Client: A lysine in one loop of my target faces a cluster of aspartates on the nanobody. The target is the ribonuclease P protein component from Nitrospirota.

Target sequence: MVEGLLKTEEPKGESGFRPPKVTLKRLTRPEIRNVFEKGRKVLSSAFVLFFIESRASTPPSYSIQVKKKLGTAAERNRTKRIFREALQRHKLLLKGYQLILIPRSDSKGIGLNDAVDQVMKIFLGMQRKK

Starting nanobody: QVQLQESGGGLVQAGGSLRLSCAASGTIYTNYYDGWYRQAPGKQREWVAGIDSDGDTEYADFVKGRFTISRDNAKNTVFLQMNSLKPEDTAVYYCNRPDKNRVGVNAPWGKGTQVTVSS

Computed backbone of the complex, before any changes:
């Protein structure tokens, strides 16, 4: 995809309307402290989430804090990358929030699809009783 | 609380198109997210597309430009235009508008609308 940006299309001023970008931003240290001190806490089977509302149109801001006890450096880095990707998949859902995601130790083998699903379920409040 | 009603599903041949509607009524939120989700038999519900109250849109990777989410604010209705449908798109489709001020609060789902794509 990116490969074609400069070669496949002469700068035709890509004619379509392009929706505004929503990007993930990292929390600053003061923001992390504020989320821990004043935020709400919710649990999933794979992580603990702390969060606080910011202004509704602001990009989502995040921190993923992987504890050393979760595993090796490679396992921790993989887990961090998976959850960052999961947040990327839900940027619009997360817009207006500051959040800290702490993976649980037994989630070090989590796959991307499961991580994406659990982020979605937290924000949708999904428990359907049948 | 907002009430959502899905409609527009049906049986269609592969390559065909359907337009789903999600009519919203009840409490008006100022910070919300309208999502389309689907659930095939024996599978977990998965996200398809979303549009927020600012009008920003995002799509799941499997959509690959085939679906378009839009909203008509005057009718308080969200649409999902589905083109180039494939048999693997067969599922019950649901819309949902969580109140983004109440993260973690259980939001009820509607009954959904069935989409069946024959080969």
């Amino acid at each position: 995809m990116v490969e074609g940006l400069l070669k496949t299309e002469e700068p035709k001023g890509e004619s379509g309307f392009r929706p505004p970008k929503v990007t993930l931003k990292r929390l600053t240290r003061p923001e992390i402290r504020n989320v821990f001190e004043k935020g709400r806490k919710v649990l999933s089977s794979a992580f603990v989430l702390f969060f606080i509302e910011s202004r509704a149109s602001t990009p989502p801001s995040y921190s993923i804090q992987v504890k050393k006890k979760l595993g090796t450096a490679a396992e921790r880095n993989r887990t961090k990358r998976i959850f960052r990707e999961a947040l990327q998949r839900h940027k619009l859902l997360l817009k207006g929030y500051q959040l800290i995601l702490i993976p649980r130790s037994d989630s070090k083998g989590i796959g991307l699809n499961d991580a994406v699903d659990q982020v979605m379920k937290i924000f949708l409040g999904m428990q359907r009783k049948k | 609380q907002v009430q959502l009603q899905e409609s527009g599903g049906g049986l269609v041949q592969a390559g065909g198109s359907l337009r789903l509607s999600c009519a919203a009524s009840g409490t008006i939120y100022t910070n919300y997210y309208d999502g389309w989700y689907r659930q095939a038999p024996g599978k977990q519900r998965e996200w398809v597309a979303g549009i927020d109250s600012d009008g920003d849109t995002e799509y799941a990777d499997f959509v690959k430009g085939r679906f378009t989410i839009s909203r008509d604010n005057a009718k308080n209705t969200v649409f999902l235009q589905m083109n180039s449908l494939k048999p693997e798109d067969t599922a019950v489709y649901y819309c949902n508008r969580p109140d983004k001020n109440r993260v973690g609060v259980n939001a009820p789902w509607g009954k959904g609308t069935q989409v069946t794509v024959s080969s």

Consultant: That is Lys95, numbering each chain sequentially rather than by an antibody scheme. It forms salt bridges with the binder's Asp52, Asp54 and Asp56 in CDR2. The structures are models, and every effect on binding is an estimate untested by experiment. Each candidate is compared with the template, the best design so far.

Client: Tell me whether Val103→Gly with Gly104→Arg, in CDR3, leaves binding better or worse.

Consultant: Worse, by prediction. Val103 rests against the target's Phe51, Tyr97 and Phe123, while Gly104 only grazes the surface. The candidate has no reliable pose. Removing a hydrophobic side chain from that aromatic patch may be costly, but the arginine could also be responsible.

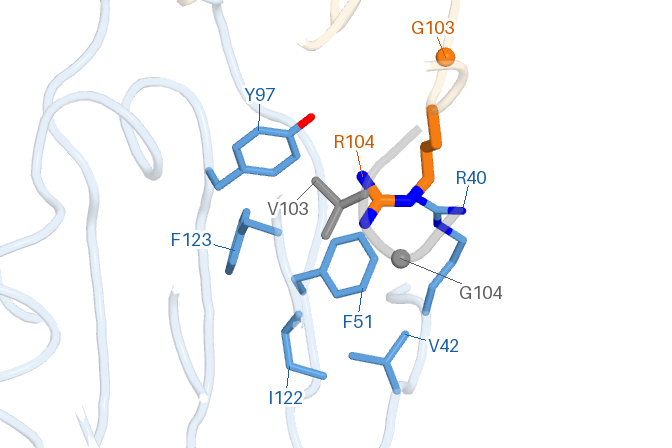
Val103→Gly and Gly104→Arg laid onto the template's pose near target Phe51, Tyr97 and Phe123, with old side chains gray, new ones orange and target residues blue. Only one of the repeated predictions is pictured each time, with dashes for its possible hydrogen bonds; some don't hold up in repeat predictions, and the text doesn't count them.

Client: Does Asp54→Asn with Glu58→Phe, in CDR2, bind less or more avidly?

Consultant: Far less avidly, the model predicts. Asp54 pairs with target Lys95 and hydrogen-bonds to Ser57, and Glu58 lies against target Lys91 and Leu92. No dependable pose emerges. Losing acids beside lysines is a plausible cause, though the two mutations cannot be separated.

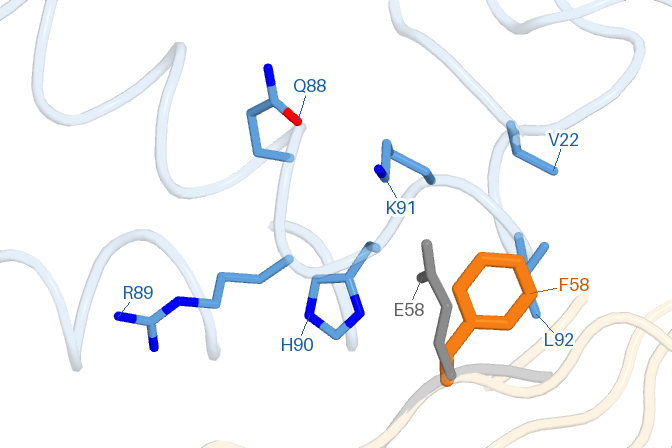
Glu58→Phe laid onto the template's pose near target His90, Lys91 and Leu92.

Client: Tyr33→Trp in CDR1: keep or toss?

Consultant: Toss; predicted binding worsens. Tyr33 sits on the target's Leu92 and Leu93. Tryptophan is also aromatic, but leaves the pose uncertain, perhaps because its larger ring fits this spot poorly.

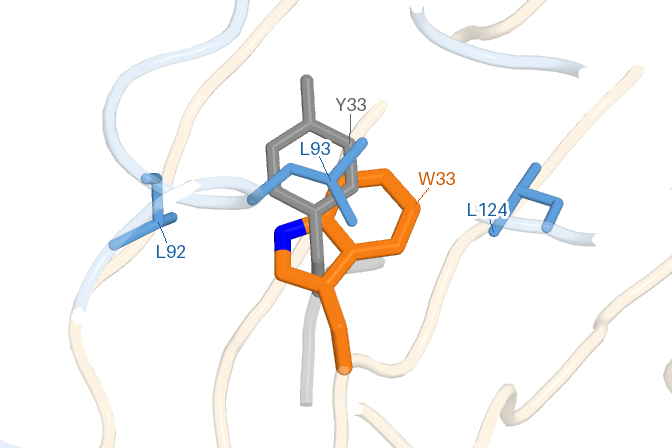
Tyr33→Trp beside target Leu92, Leu93 and Leu124.

Client: Is binding preserved with Thr57→Gly in CDR2?

Consultant: Preserved and greatly improved, by prediction, so this becomes the template. Threonine and glycine both merely brush target Leu92. The gains lie elsewhere: the binder's Tyr33 and Trp47 now reach target Met120, although binder Glu46 comes near the like-charged target Asp117. Glycine's small size or flexible backbone may let the nanobody settle more closely.

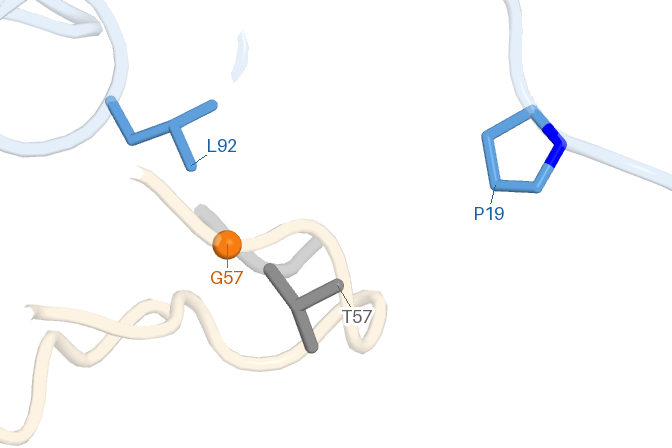
Thr57→Gly near target Pro19 and Leu92.

Client: Tell me whether Lys100→Pro with Gly104→Thr, in CDR3, leaves the nanobody binding better or worse than the template.

Consultant: Much worse, as modeled. Lys100 hydrogen-bonds to the backbone of target Leu93 and Lys95, and its own backbone bonds to Tyr97. Gly104 makes a backbone bond with target Ile122. The candidate finds no convincing pose. Proline has neither lysine's amine nor a backbone NH to donate, though threonine might also disturb the loop.

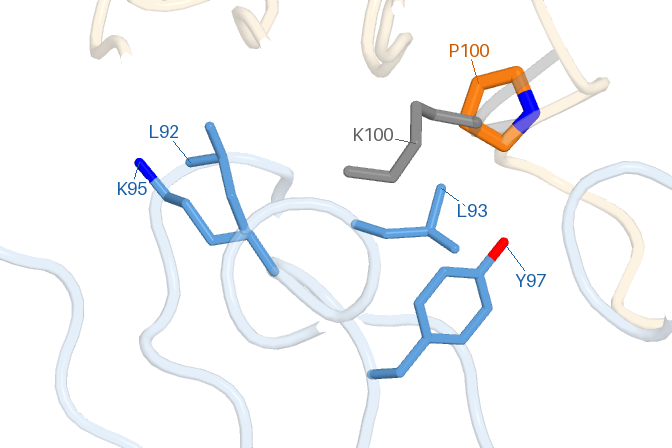
Lys100→Pro beside target Leu92, Leu93, Lys95 and Tyr97.

Client: May I ask whether Gly57→Arg binds less or more avidly?

Consultant: Far less avidly, by prediction. Arginine, like glycine, hardly meets target Leu92, but the pose moves. Binder Asp56 and Glu58 gain salt bridges to target Lys95 and Lys91, while binder Tyr33 leaves Met120 and Arg45 leaves Met126. The added charge pairs apparently cannot make up for the lost packing.

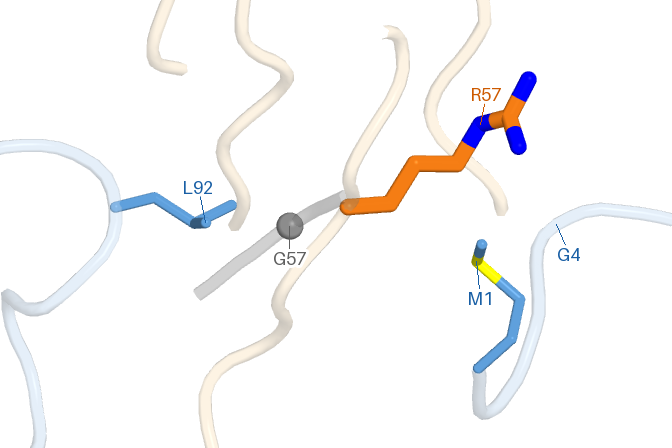
Gly57→Arg with target Met1, Gly4 and Leu92.

Client: And Gly57→Gln: keep or toss?

Consultant: Toss; expected binding falls sharply. Glutamine also just skims target Leu92, and the pose shifts again, taking binder Tyr33 off Met120 and Trp47 off Val116. Threonine, arginine and glutamine all trail glycine, which suggests that the problem is having a side chain here, whatever its charge.

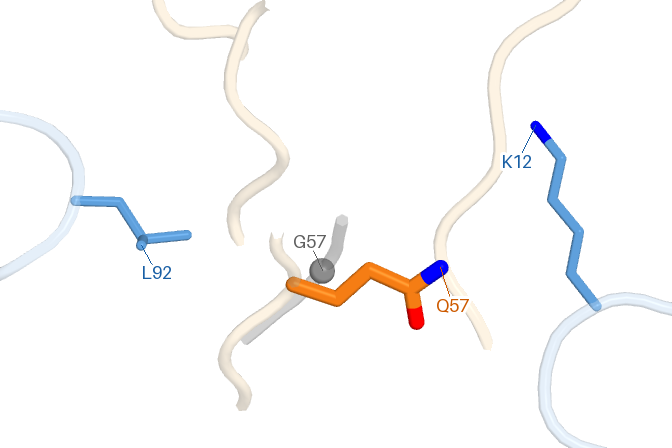
Gly57→Gln near target Lys12 and Leu92, with the old binder laid onto the new pose.

Client: Does binding survive Tyr33→Met?

Consultant: No, it is predicted to drop steeply. Tyr33 now spans target Leu92, Leu93 and Met120, and with methionine the model cannot place the binder reliably. Hydrophobicity alone seems insufficient; a flexible chain may not replace a flat ring.

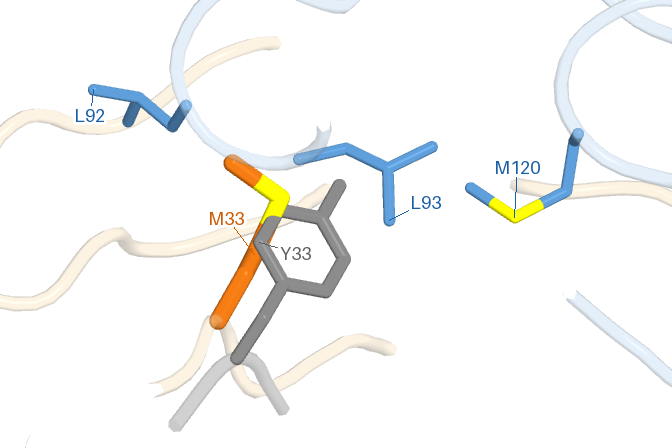
Tyr33→Met laid onto the template's pose beside target Leu92, Leu93 and Met120.

Client: Tell me whether Asn101→Arg with Asn106→Arg, in CDR3, is better or worse.

Consultant: Better, by prediction, and both enter the template. Position 101 stays marginal, near target Glu53. Position 106 still lies against target Leu124, but its hydrogen bond moves from the backbone of Gly125 to that of Leu124. Binder Arg45 trades its Met126 contact for a backbone bond to Lys121, Gly104 loses its bond to Ile122, and the Glu46 repulsion disappears. Neither arginine can be credited alone.

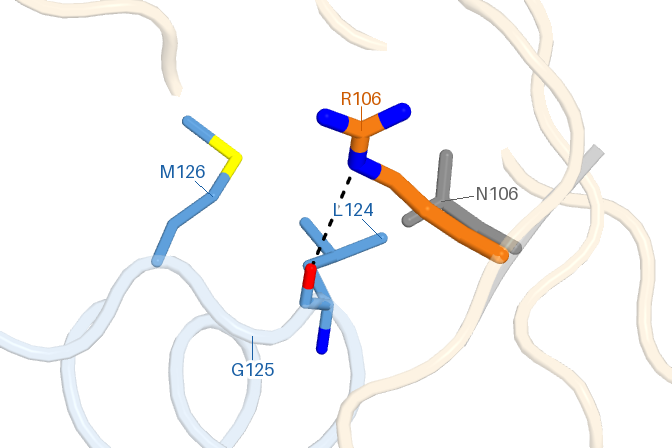
Asn106→Arg beside target Leu124, Gly125 and Met126.

Client: Would Tyr33→Gln bind less or more avidly?

Consultant: Much less avidly, the model says, with no trustworthy pose. A polar amide is probably a poor cover for the target's Leu92, Leu93 and Met120. Given tryptophan and methionine too, tyrosine's particular shape seems to matter.

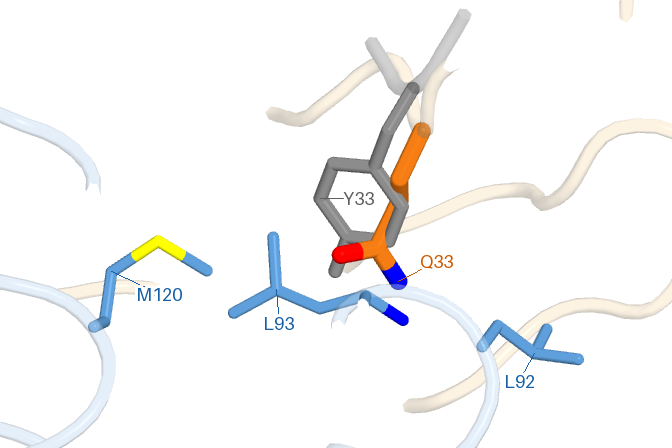
Tyr33→Gln laid onto the template's pose beside target Leu92, Leu93 and Met120.

Client: Tyr59→Asp in CDR2: keep or toss?

Consultant: Toss; computed binding worsens greatly. Tyr59 only grazes target Arg89, and aspartate makes no lasting contact despite its complementary charge. Binder Arg45 also loses its bond to Lys121. These contacts do not explain so large a drop.

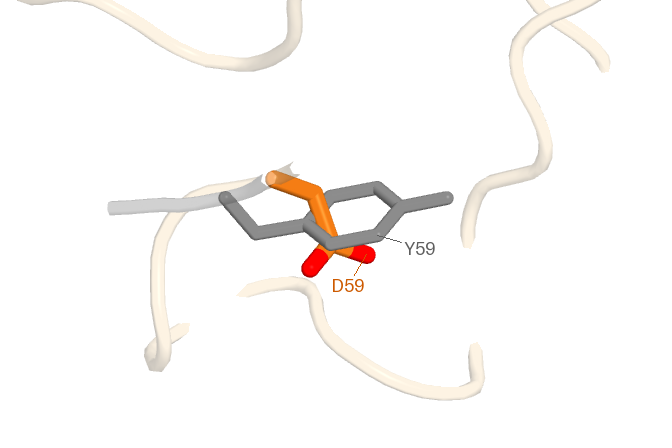
Tyr59→Asp, with no target residue close enough to be drawn.

Client: Is binding preserved with Asp52→Gly?

Consultant: No, it is predicted to be far weaker. Asp52 lies against target Leu92 and forms a salt bridge with Lys95, whereas glycine holds onto nothing. The pose shifts, and even CDR3 loses contacts with target Ile122 and Phe123. This aspartate may therefore help orient the whole nanobody.

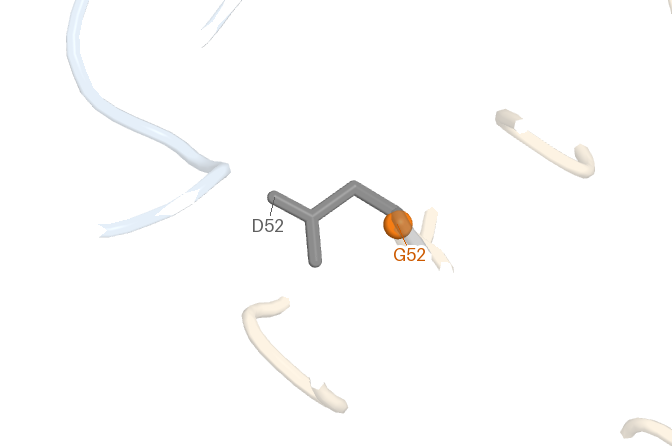
Asp52→Gly with the old binder laid onto the new pose and no target residue close enough to be drawn.

Client: Does Glu58→Lys leave binding better or worse?

Consultant: Far worse, by prediction. Glu58 rests on target His90 and Leu92 and hydrogen-bonds to the backbone of Lys91, Leu92 and Leu93. With lysine, no pose is dependable. A carboxylate can accept bonds from backbone NH groups, which neither lysine nor the earlier phenylalanine can do, and a positive charge probably suits this basic stretch poorly.

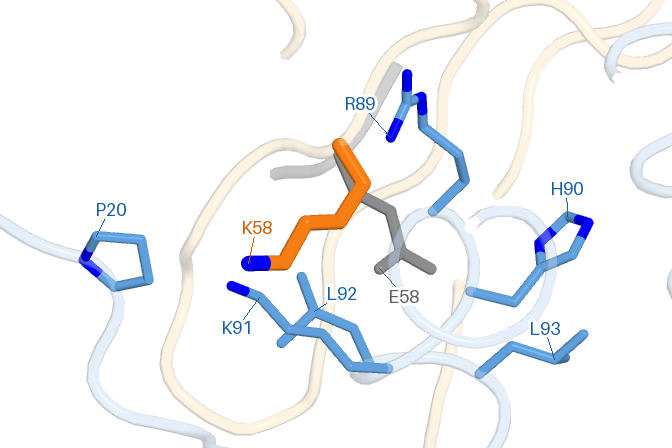
Glu58→Lys laid onto the template's pose beside target Arg89, His90, Lys91, Leu92 and Leu93.

Client: May I ask whether Pro98→Leu with Val103→Phe, in CDR3, binds less or more avidly?

Consultant: More avidly, as modeled, so both join the template. Leu98 keeps proline's contacts with target Phe123 and Leu124. Phe103 keeps valine's with Phe51, Tyr97, Ile122 and Phe123, extends to Arg40 and Val42, and makes a backbone bond to Glu53. Binder Trp47 gains a backbone bond to Asp117, while Lys100 and Gly104 give up some contacts. Fuller coverage of the aromatic patch is a likely benefit, but leucine may contribute too.

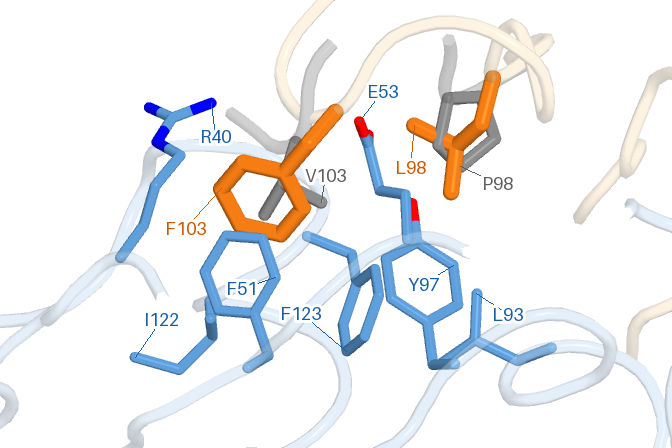
Pro98→Leu and Val103→Phe among target Arg40, Phe51, Glu53, Tyr97, Ile122 and Phe123.

Client: Tyr33→Gln with Leu98→Trp: keep or toss?

Consultant: Toss; predicted binding is much poorer. Gln33 touches target Leu92 and Leu93 and bonds to the Leu92 backbone, but misses Met120. Trp98 adds Leu93 and Tyr97 to leucine's contacts. The pose moves, and although CDR2 gains contacts, binder Trp47 loses His90, Val116 and Asp117. Gln33 already fares badly alone, so tryptophan's own effect is unclear.

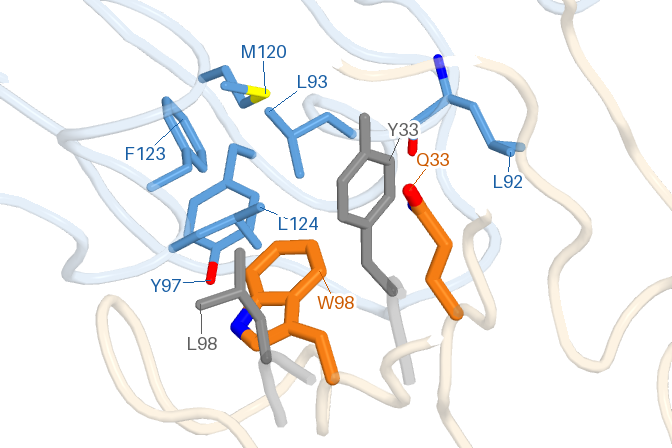
Tyr33→Gln and Leu98→Trp near target Leu92, Leu93, Tyr97, Met120, Phe123 and Leu124.

Client: Is binding preserved with Leu98→Ile and Arg101→Asn?

Consultant: Yes, essentially preserved in the prediction, and the template stays as it is. Isoleucine meets target Phe123 and Leu124 just as leucine does. Arg101 scarcely reaches target Glu53, and asparagine makes no steady contact. Both positions appear tolerant of these swaps, unless their effects cancel.

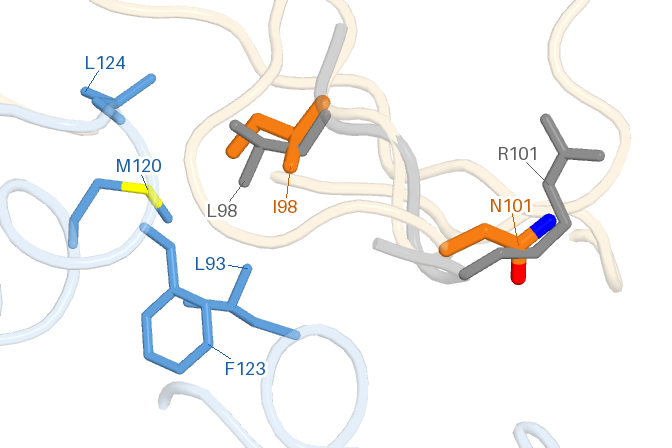
Leu98→Ile and Arg101→Asn, with target Leu93, Met120, Phe123 and Leu124.

Client: Which design comes out best overall?

Consultant: The one carrying Thr57→Gly, Pro98→Leu, Asn101→Arg, Val103→Phe and Asn106→Arg. Its interface is confidently modeled, and it is predicted to bind far better than the starting nanobody.

Final sequence: QVQLQESGGGLVQAGGSLRLSCAASGTIYTNYYDGWYRQAPGKQREWVAGIDSDGDGEYADFVKGRFTISRDNAKNTVFLQMNSLKPEDTAVYYCNRLDKRRFGVRAPWGKGTQVTVSS

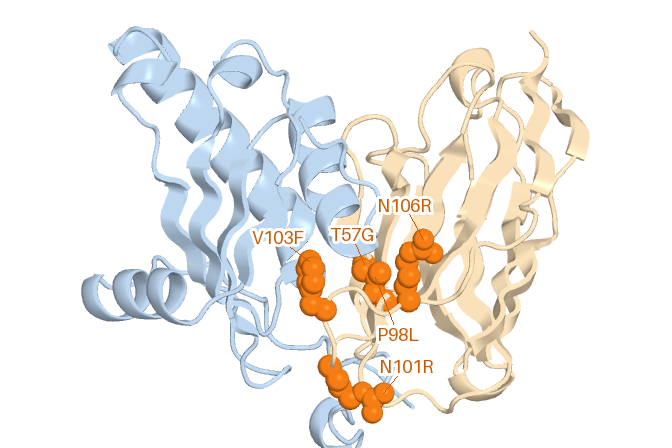
The whole final complex, with the target pale blue, the binder pale orange and the side chains that differ from the start as orange spheres.

Client: So what does this target want from a binder?

Consultant: The predictions favor polar anchors beside a hydrophobic face. The binder's anchors are Asp52 and Asp54 at target Lys95, with Glu58 and Lys100 bonding to the target backbone around Leu92. Binder Asp61 adds a salt bridge to Arg89.

On the hydrophobic face, they favor tyrosine at binder position 33, over target Leu92, Leu93 and Met120. Phenylalanine at 103 covers the patch around Phe51, Tyr97 and Phe123, and leucine or isoleucine at 98 meets Phe123 and Leu124. Arg106 and the framework's Tyr37, Trp47 and Trp109, those three never varied, cover the target stretch from Val116 to Met126. Glycine is preferred at 57, while 101 seems to matter little.

The predictions argue against replacing Tyr33, giving up the acids at 52 and 58, adding a side chain at 57 or putting aspartate at 59. Glycine at 103 and proline at 100 are also suspect, though each appears only alongside a mutation at 104.